User: A tryptophan sits on a helix beside the hydrophobic pocket of my target, a YchJ-like middle NTF2-like domain-containing protein from Bacteroidota. What suits this site?

Target: MNCYCGSLKPYKNCCEIAHNQLAQVKTAEQLMRSRYSAFVLANGDYLMESHHSSTRPIKEKKAITNWAKSVQWIKLEVLETSKGKEQDNEGTVTFNAYFYENGNVEVIHEKSAFIKENNTWKYLGYSK

Starting nanobody: EVKLVESGGGLVQPGGSLRLSCAASGRRNSVGYMGWYRQTPGKQRDLVAGISSLGSTNYGDSVKGRFTISRDNTKNTVYLQMNSLKPEDTAVYYCAARVYVSYGLPAERYWGQGTQVTVSS

The two are predicted to dock like this:
């Protein structure tokens, strides 16, 4: 019932809004949460659309989608944000993403950079 | 580009000890499962020991109780403490790691070049 991203809202009232219309995303944290949910759903189209055009891994779309299907996603922990508010043009989100892969619980830890492109939040890549 | 650099191999007498280490180069990478595998001529690589990013360990049956795997996530380094070595432990030991280069890119498995461990009197 609750959104995959851990917001405690139903998916329909949380990340589904972003998945239906990326322009509705108002903050970098919202974008990060929507991208995590897209990994859980293996939504490759959204992962490409929400990725900044300069770093978008379009040639890797199928491989990324297949990997996302191959793991069992457990939870997202948002640890810290810097800027990334509605009035900002850039920001970072630091998180842990937990998943089960090959018999083990694994964690991806990343400080992700986000920036607006045509007034729409986009994932740029990991921060320095 | 990620590289795994192994060290600590060599010649040791039966009953002796060696400590292998393997460092994953590359900053800001999330390193997942790391492990040590070994291979004798004409055989497949066998799991010796592995450790998840959260520290959960597993061991091959022939080394349980004698070998201990550990890791230092601040250095992206895995260690294998090998005690009570036997001639049967003679092999080339390979470090392997699963690396998540960036969130949203496929994870890749990397192998080191191998380090020889020889147990003989």
């Amino acid at each position: 019932m609750n959104c995959y991203c851990g917001s405690l809202k139903p998916y329909k009232n949380c990340c589904e809004i972003a998945h239906n219309q990326l322009a509705q995303v108002k903050t970098a944290e919202q974008l990060m949460r929507s991208r995590y949910s897209a990994f859980v759903l293996a939504n490759g189209d959204y992962l490409m659309e929400s990725h900044h055009s300069s770093t978008r891994p379009i040639k890797e779309k199928k491989a990324i989608t297949n990997w996302a299907k191959s793991v069992q996603w457990i939870k997202l922990e948002v640890l810290e944000t810097s800027k990334g508010k509605e009035q900002d043009n850039e920001g970072t989100v630091t998180f842990n993403a937990y998943f089960y892969e090959n018999g083990n619980v694994e964690v991806i830890h990343e400080k992700s950079a986000f920036i607006k492109e045509n007034n729409t939040w986009k994932y740029l890549g990991y921060s320095k | 580009e990620v590289k795994l650099v192994e060290s600590g191999g060599g010649l040791v007498q039966p009953g002796g000890s060696l400590r292998l280490s393997c460092a994953a180069s590359g900053r800001r990478n999330s390193v997942g499962y790391m492990g040590w595998y070994r291979q004798t001529p004409g055989k497949q690589r066998d799991l010796v020991a592995g450790i998840s990013s959260l520290g959960s360990t597993n061991y091959g049956d022939s080394v349980k109780g004698r070998f201990t795997i550990s890791r230092d996530n601040t250095k992206n380094t895995v260690y294998l403490q090998m005690n009570s070595l036997k001639p049967e432990d003679t092999a080339v030991y390979y470090c392997a790691a699963r690396v998540y280069v960036s969130y949203g890119l496929p994870a890749e498995r990397y192998w080191g070049q191998g380090t020889q461990v020889t147990v003989s009197s």

Expert: Every structure and binding effect here is computed, with no experimental measurement behind it. Numbering is sequential along each chain. The binder's CDR3 loop covers the pocket and that tryptophan, target Trp67, while CDR1 and CDR2 meet the target's strands. Each round compares one binder substitution with the template, the best design so far.

User: In CDR3, Arg98 packs against target Glu101 and forms a salt bridge with it. How would you describe the impact of glycine in its place?

Expert: Strongly negative, most likely. No reliable pose emerges, plausibly because glycine removes the charge pair and loosens the loop.

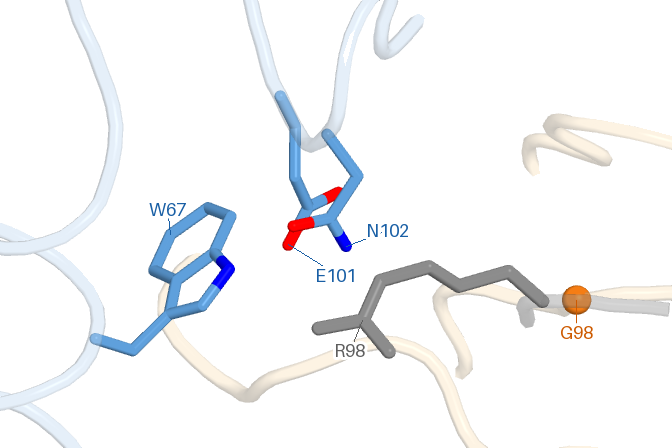
Glycine in place of Arg98 near target Trp67 and Glu101, with the old side chain gray, the new orange and target residues blue. Here and below, any dashes link polar atoms that lie close in one sampled model; the text follows the consensus of the predictions, so the two can differ.

User: Would ordering lysine in place of Arg98 give me a better binder?

Expert: No, an equivalent one is predicted, so arginine stays. Lysine keeps the bridge to target Glu101, suggesting that positive charge is what matters.

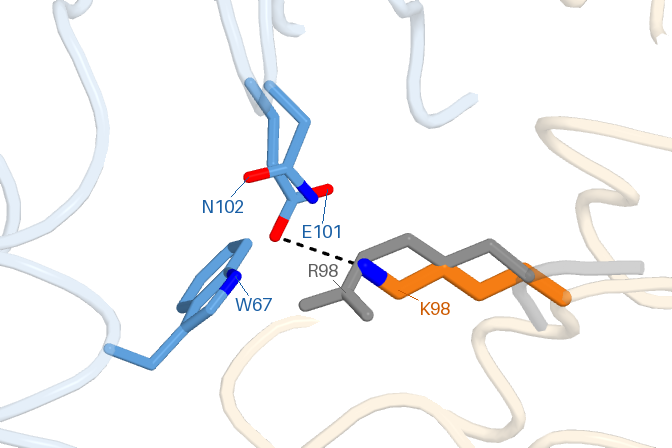
Lysine in place of Arg98, with target Trp67 and Glu101.

User: CDR3's Leu105 rests on target Pro57. Is it correct that tryptophan in its place outperforms the template?

Expert: No, predicted performance is on par. Tryptophan finds no lasting contact, and binder Tyr103 loses target Ile108. The extra bulk apparently adds nothing.

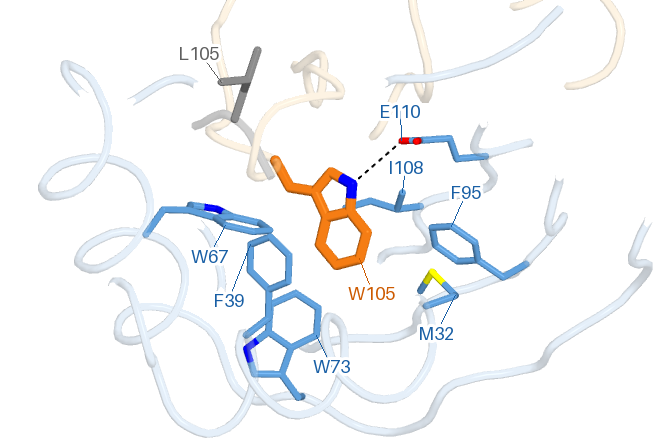
Tryptophan in place of Leu105, with target Phe39, Trp67 and Ile108.

User: CDR1's Arg28 has no stable target contact. Is phenylalanine in its place predicted to bind better?

Expert: Yes, predicted better, and it joins the template. Its backbone hydrogen-bonds to target Tyr126, and binder Asn29 replaces Ser30 in bonding to target His109's backbone. The ring may help indirectly, by settling the loop.

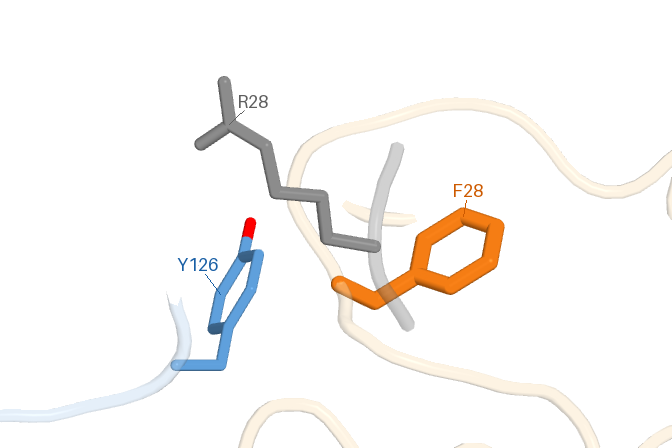
Phenylalanine in place of Arg28 near target Tyr126, with the old binder overlaid on the new pose.

User: CDR3's Ser102 lies against target Tyr126. What's the likely effect of isoleucine in its place?

Expert: Likely a large loss in binding. Isoleucine holds no contact, and binder Tyr103 loses target Met32 and Trp73. A branched side chain may unseat its neighbor.

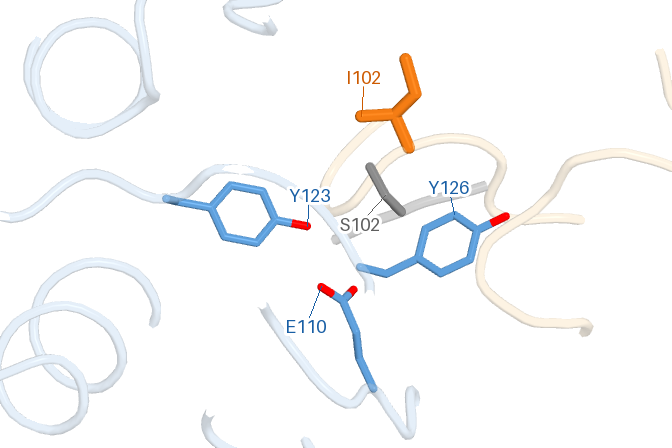
Isoleucine in place of Ser102, with target Glu110, Tyr123 and Tyr126.

User: CDR3's Tyr103 fills the pocket of target Met32, Phe39, Trp73, Phe95, Ala97 and Ile108. What impact would phenylalanine in its place have?

Expert: Positive, most likely, and it is carried forward. The packing and the backbone bond to target Glu110 persist, so contacts don't explain the gain. Burying a hydroxyl may carry a cost in this template.

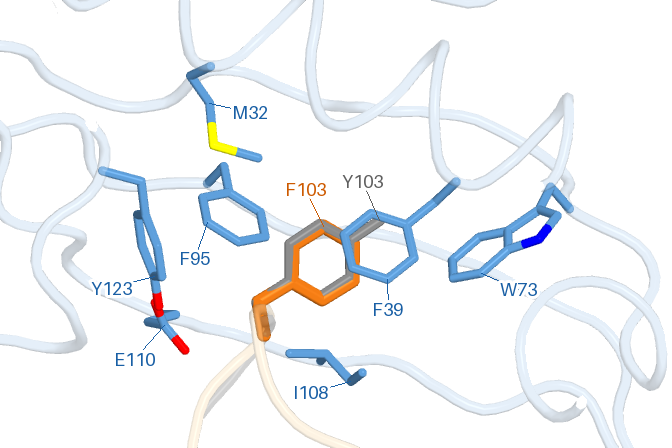
Phenylalanine in place of Tyr103, with target Met32, Phe39, Trp73 and Phe95.

User: CDR2's Ser53 hydrogen-bonds to target Glu106 and the backbone of Val107. Would proline in its place give me a better binder?

Expert: No, a far worse one is expected. Proline touches both residues but bonds to neither, probably because it lacks serine's hydroxyl and backbone NH.

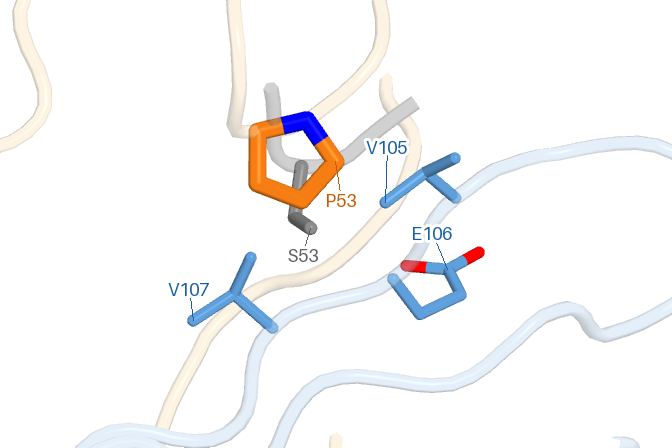
Proline in place of Ser53, with target Val105, Glu106 and Val107.

User: CDR1's Asn29 bonds to target His109's backbone and touches Glu110 and Tyr126. Is it correct that phenylalanine in its place beats the template?

Expert: No, it is predicted to underperform badly, with no dependable pose. The ring cannot make that hydrogen bond and may crowd the strand.

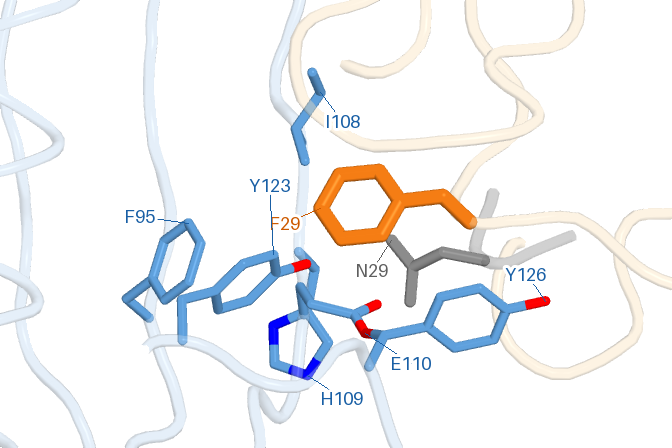
Phenylalanine in place of Asn29, with target His109, Glu110 and Tyr126.

User: CDR2's Leu54 sits on target Val105 and Val107. Is phenylalanine in its place predicted to bind better?

Expert: No, predicted far worse. The ring additionally reaches target Tyr98 and Glu106, but binder Ser53 loses its bond to target Val107. Broader packing apparently cannot repay that disturbance.

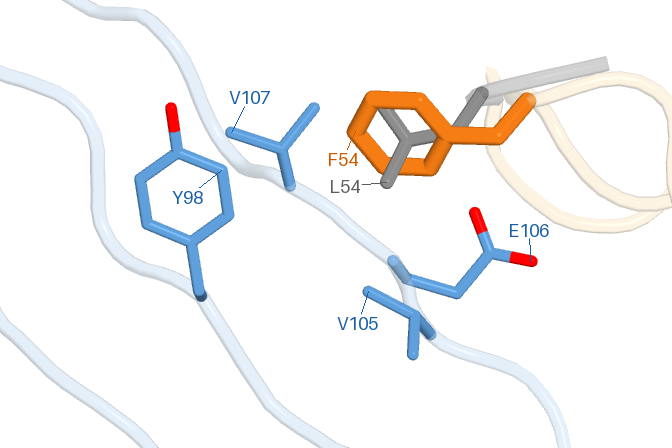
Phenylalanine in place of Leu54, with target Tyr98, Val105 and Val107.

User: CDR3's Tyr100 contacts target Phe99 and Ile108 and hydrogen-bonds to Glu101. What's the likely effect of lysine in its place?

Expert: Likely a severe loss, and the pose becomes uncertain. Despite the nearby glutamates, a flexible, charged chain seems a poor cover for this hydrophobic patch.

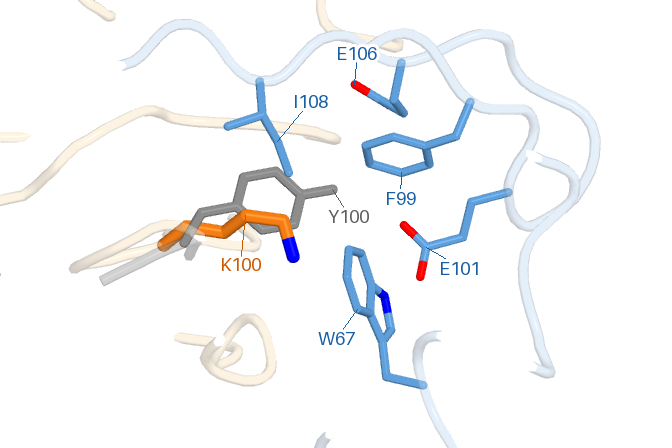
Lysine in place of Tyr100, with target Phe99, Glu101 and Ile108.

User: CDR1's Tyr33 leans on target Asn104. How would you describe the impact of proline in its place?

Expert: Positive, most likely, so the template takes it. Proline packs against target Glu106. At target Glu101, binder Arg98 gains packing while Tyr100 loses its hydrogen bond. A stiffer backbone may favor the bound shape.

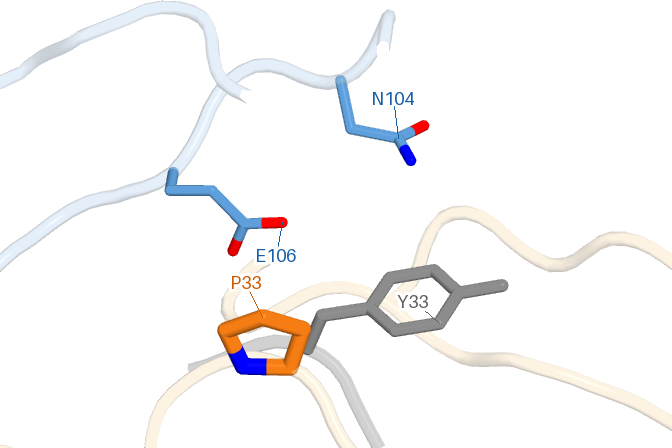
Proline in place of Tyr33, with target Asn104 and Glu106.

User: CDR3's Gly104 grazes target Arg35, Phe39, His51, Pro57, Ile64 and Tyr123. Would ordering isoleucine in its place improve my binder?

Expert: No, predicted binding is much worse. Isoleucine packs against target Phe39, His51, Ile64 and Tyr123, but binder Phe103 loses target Met32, and binder Phe28 loses its backbone bond. Filling this space may displace the loops.

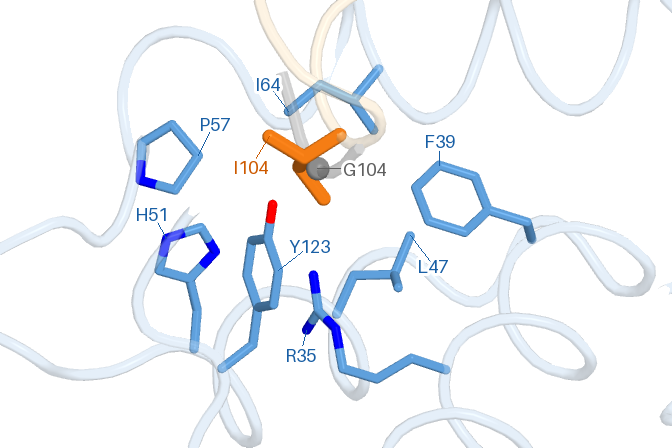
Isoleucine in place of Gly104, with target Phe39, His51, Ile64 and Tyr123.

User: Binder Phe103 now also touches target Tyr36 in the pocket. Is it correct that tyrosine in place of Phe103 outperforms this template?

Expert: No, modelled performance is on par, and phenylalanine stays. Tyrosine keeps most pocket contacts but loses target Tyr36 and Ala97. Phenylalanine's earlier advantage may depend on the surrounding sequence.

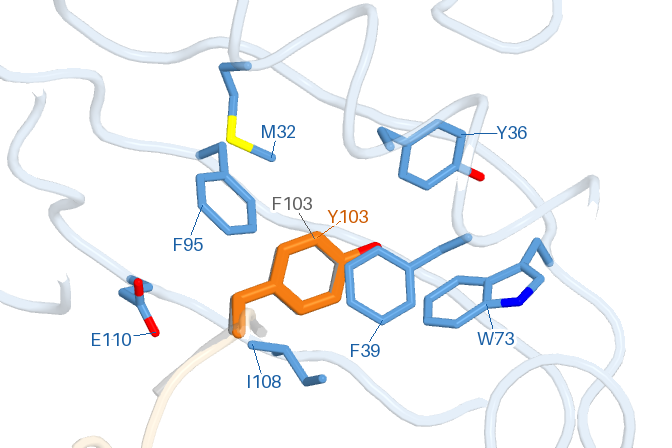
Tyrosine in place of Phe103, with target Tyr36, Phe39 and Trp73.

User: Binder Phe28 bonds through its backbone to target Tyr126. Is glutamine in its place predicted to be better?

Expert: No, predicted far worse. Like arginine, glutamine makes no steady contact, supporting the idea that the ring helps position the backbone.

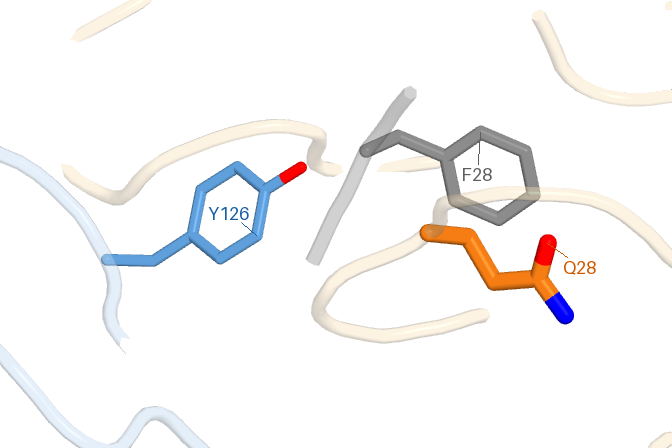
Glutamine in place of Phe28, with target Tyr126.

User: CDR3's Ala107 touches target Trp67. What's the likely effect of proline in its place?

Expert: Likely a gain in binding, and it enters the template. Proline keeps that contact, though binder Arg98 loses its packing against target Glu101. Proline often sits well on aromatic rings and may also steady the loop.

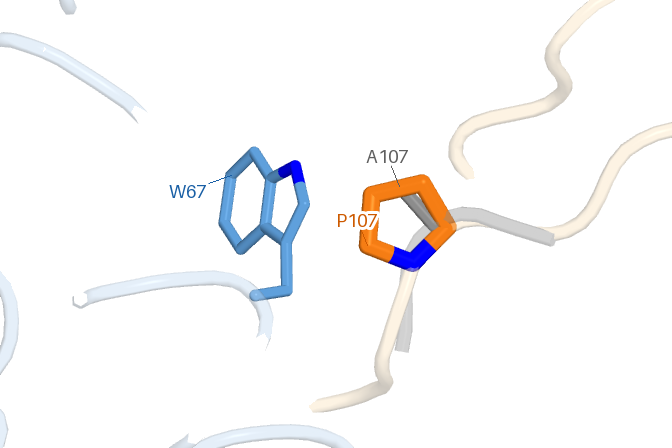
Proline in place of Ala107, with target Trp67.

User: CDR3's Val101 only brushes target Tyr126. What impact would phenylalanine in its place have?

Expert: Negligible, most likely. Binder Phe103 gains contacts with target Arg35 and Tyr36, but the new ring still hardly reaches the target, which may explain the indifference.

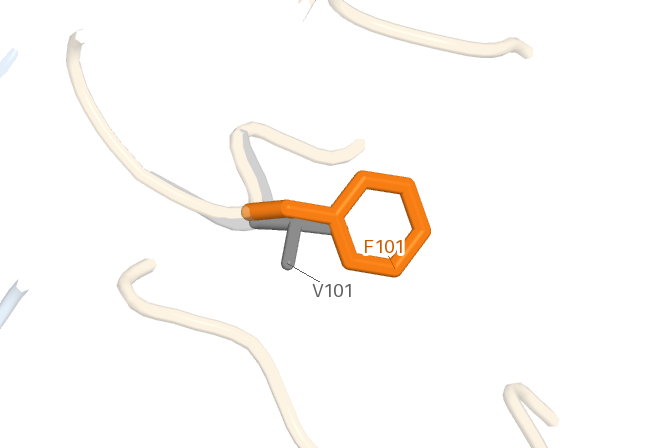
Phenylalanine in place of Val101, with no target residue close enough to draw.

User: CDR2's Ser56 skims target Asn104. Would ordering arginine in its place give me a better binder?

Expert: No, an equivalent one is expected. Arginine only grazes target Gly103 and Asn104, apparently finding no partner for its charge.

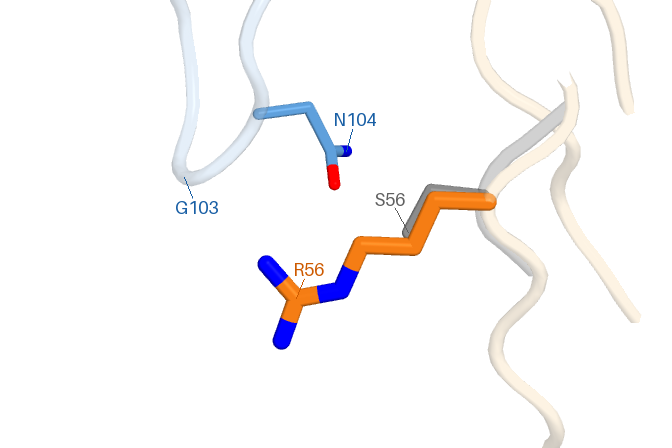
Arginine in place of Ser56, with target Gly103 and Asn104.

User: Which design ranks highest, and what does this target want?

Expert: The best carries phenylalanine in place of Arg28 and Tyr103, and proline in place of Tyr33 and Ala107. It is predicted to bind far better than the start, with a confidently modelled interface.

Its sequence: EVKLVESGGGLVQPGGSLRLSCAASGRFNSVGPMGWYRQTPGKQRDLVAGISSLGSTNYGDSVKGRFTISRDNTKNTVYLQMNSLKPEDTAVYYCAARVYVSFGLPPERYWGQGTQVTVSS

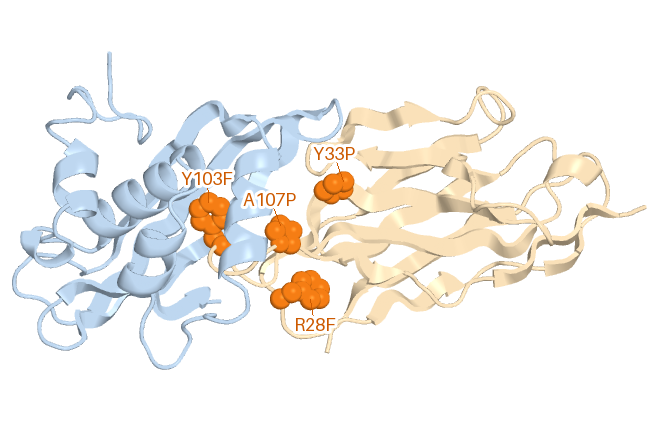
The whole final complex, with the target pale blue, the binder pale orange and side chains that differ from the start as orange spheres.

In CDR3, the predictions favor an aromatic ring at binder position 103 for the hydrophobic pocket, with phenylalanine matching or beating tyrosine. They also favor tyrosine at 100 over target Phe99 and Ile108, a positive charge at 98 facing target Glu101, and proline at 107 against target Trp67.

Along the target's strands, they favor small hydrogen-bonding residues, binder Asn29 and Ser53, supported by Phe28, Pro33 and Leu54. Proline thus seems useful where it preserves or adds packing, but costly where the backbone donates a hydrogen bond, as at 53.

The predictions argue against removing the charge at binder position 98, swapping the rings at 28 or 100 for flexible polar chains, or adding bulk at 29, 54, 102 or 104, even when that creates new contacts. The larger side chains tried at 56, 101 and 105 bring no predicted benefit.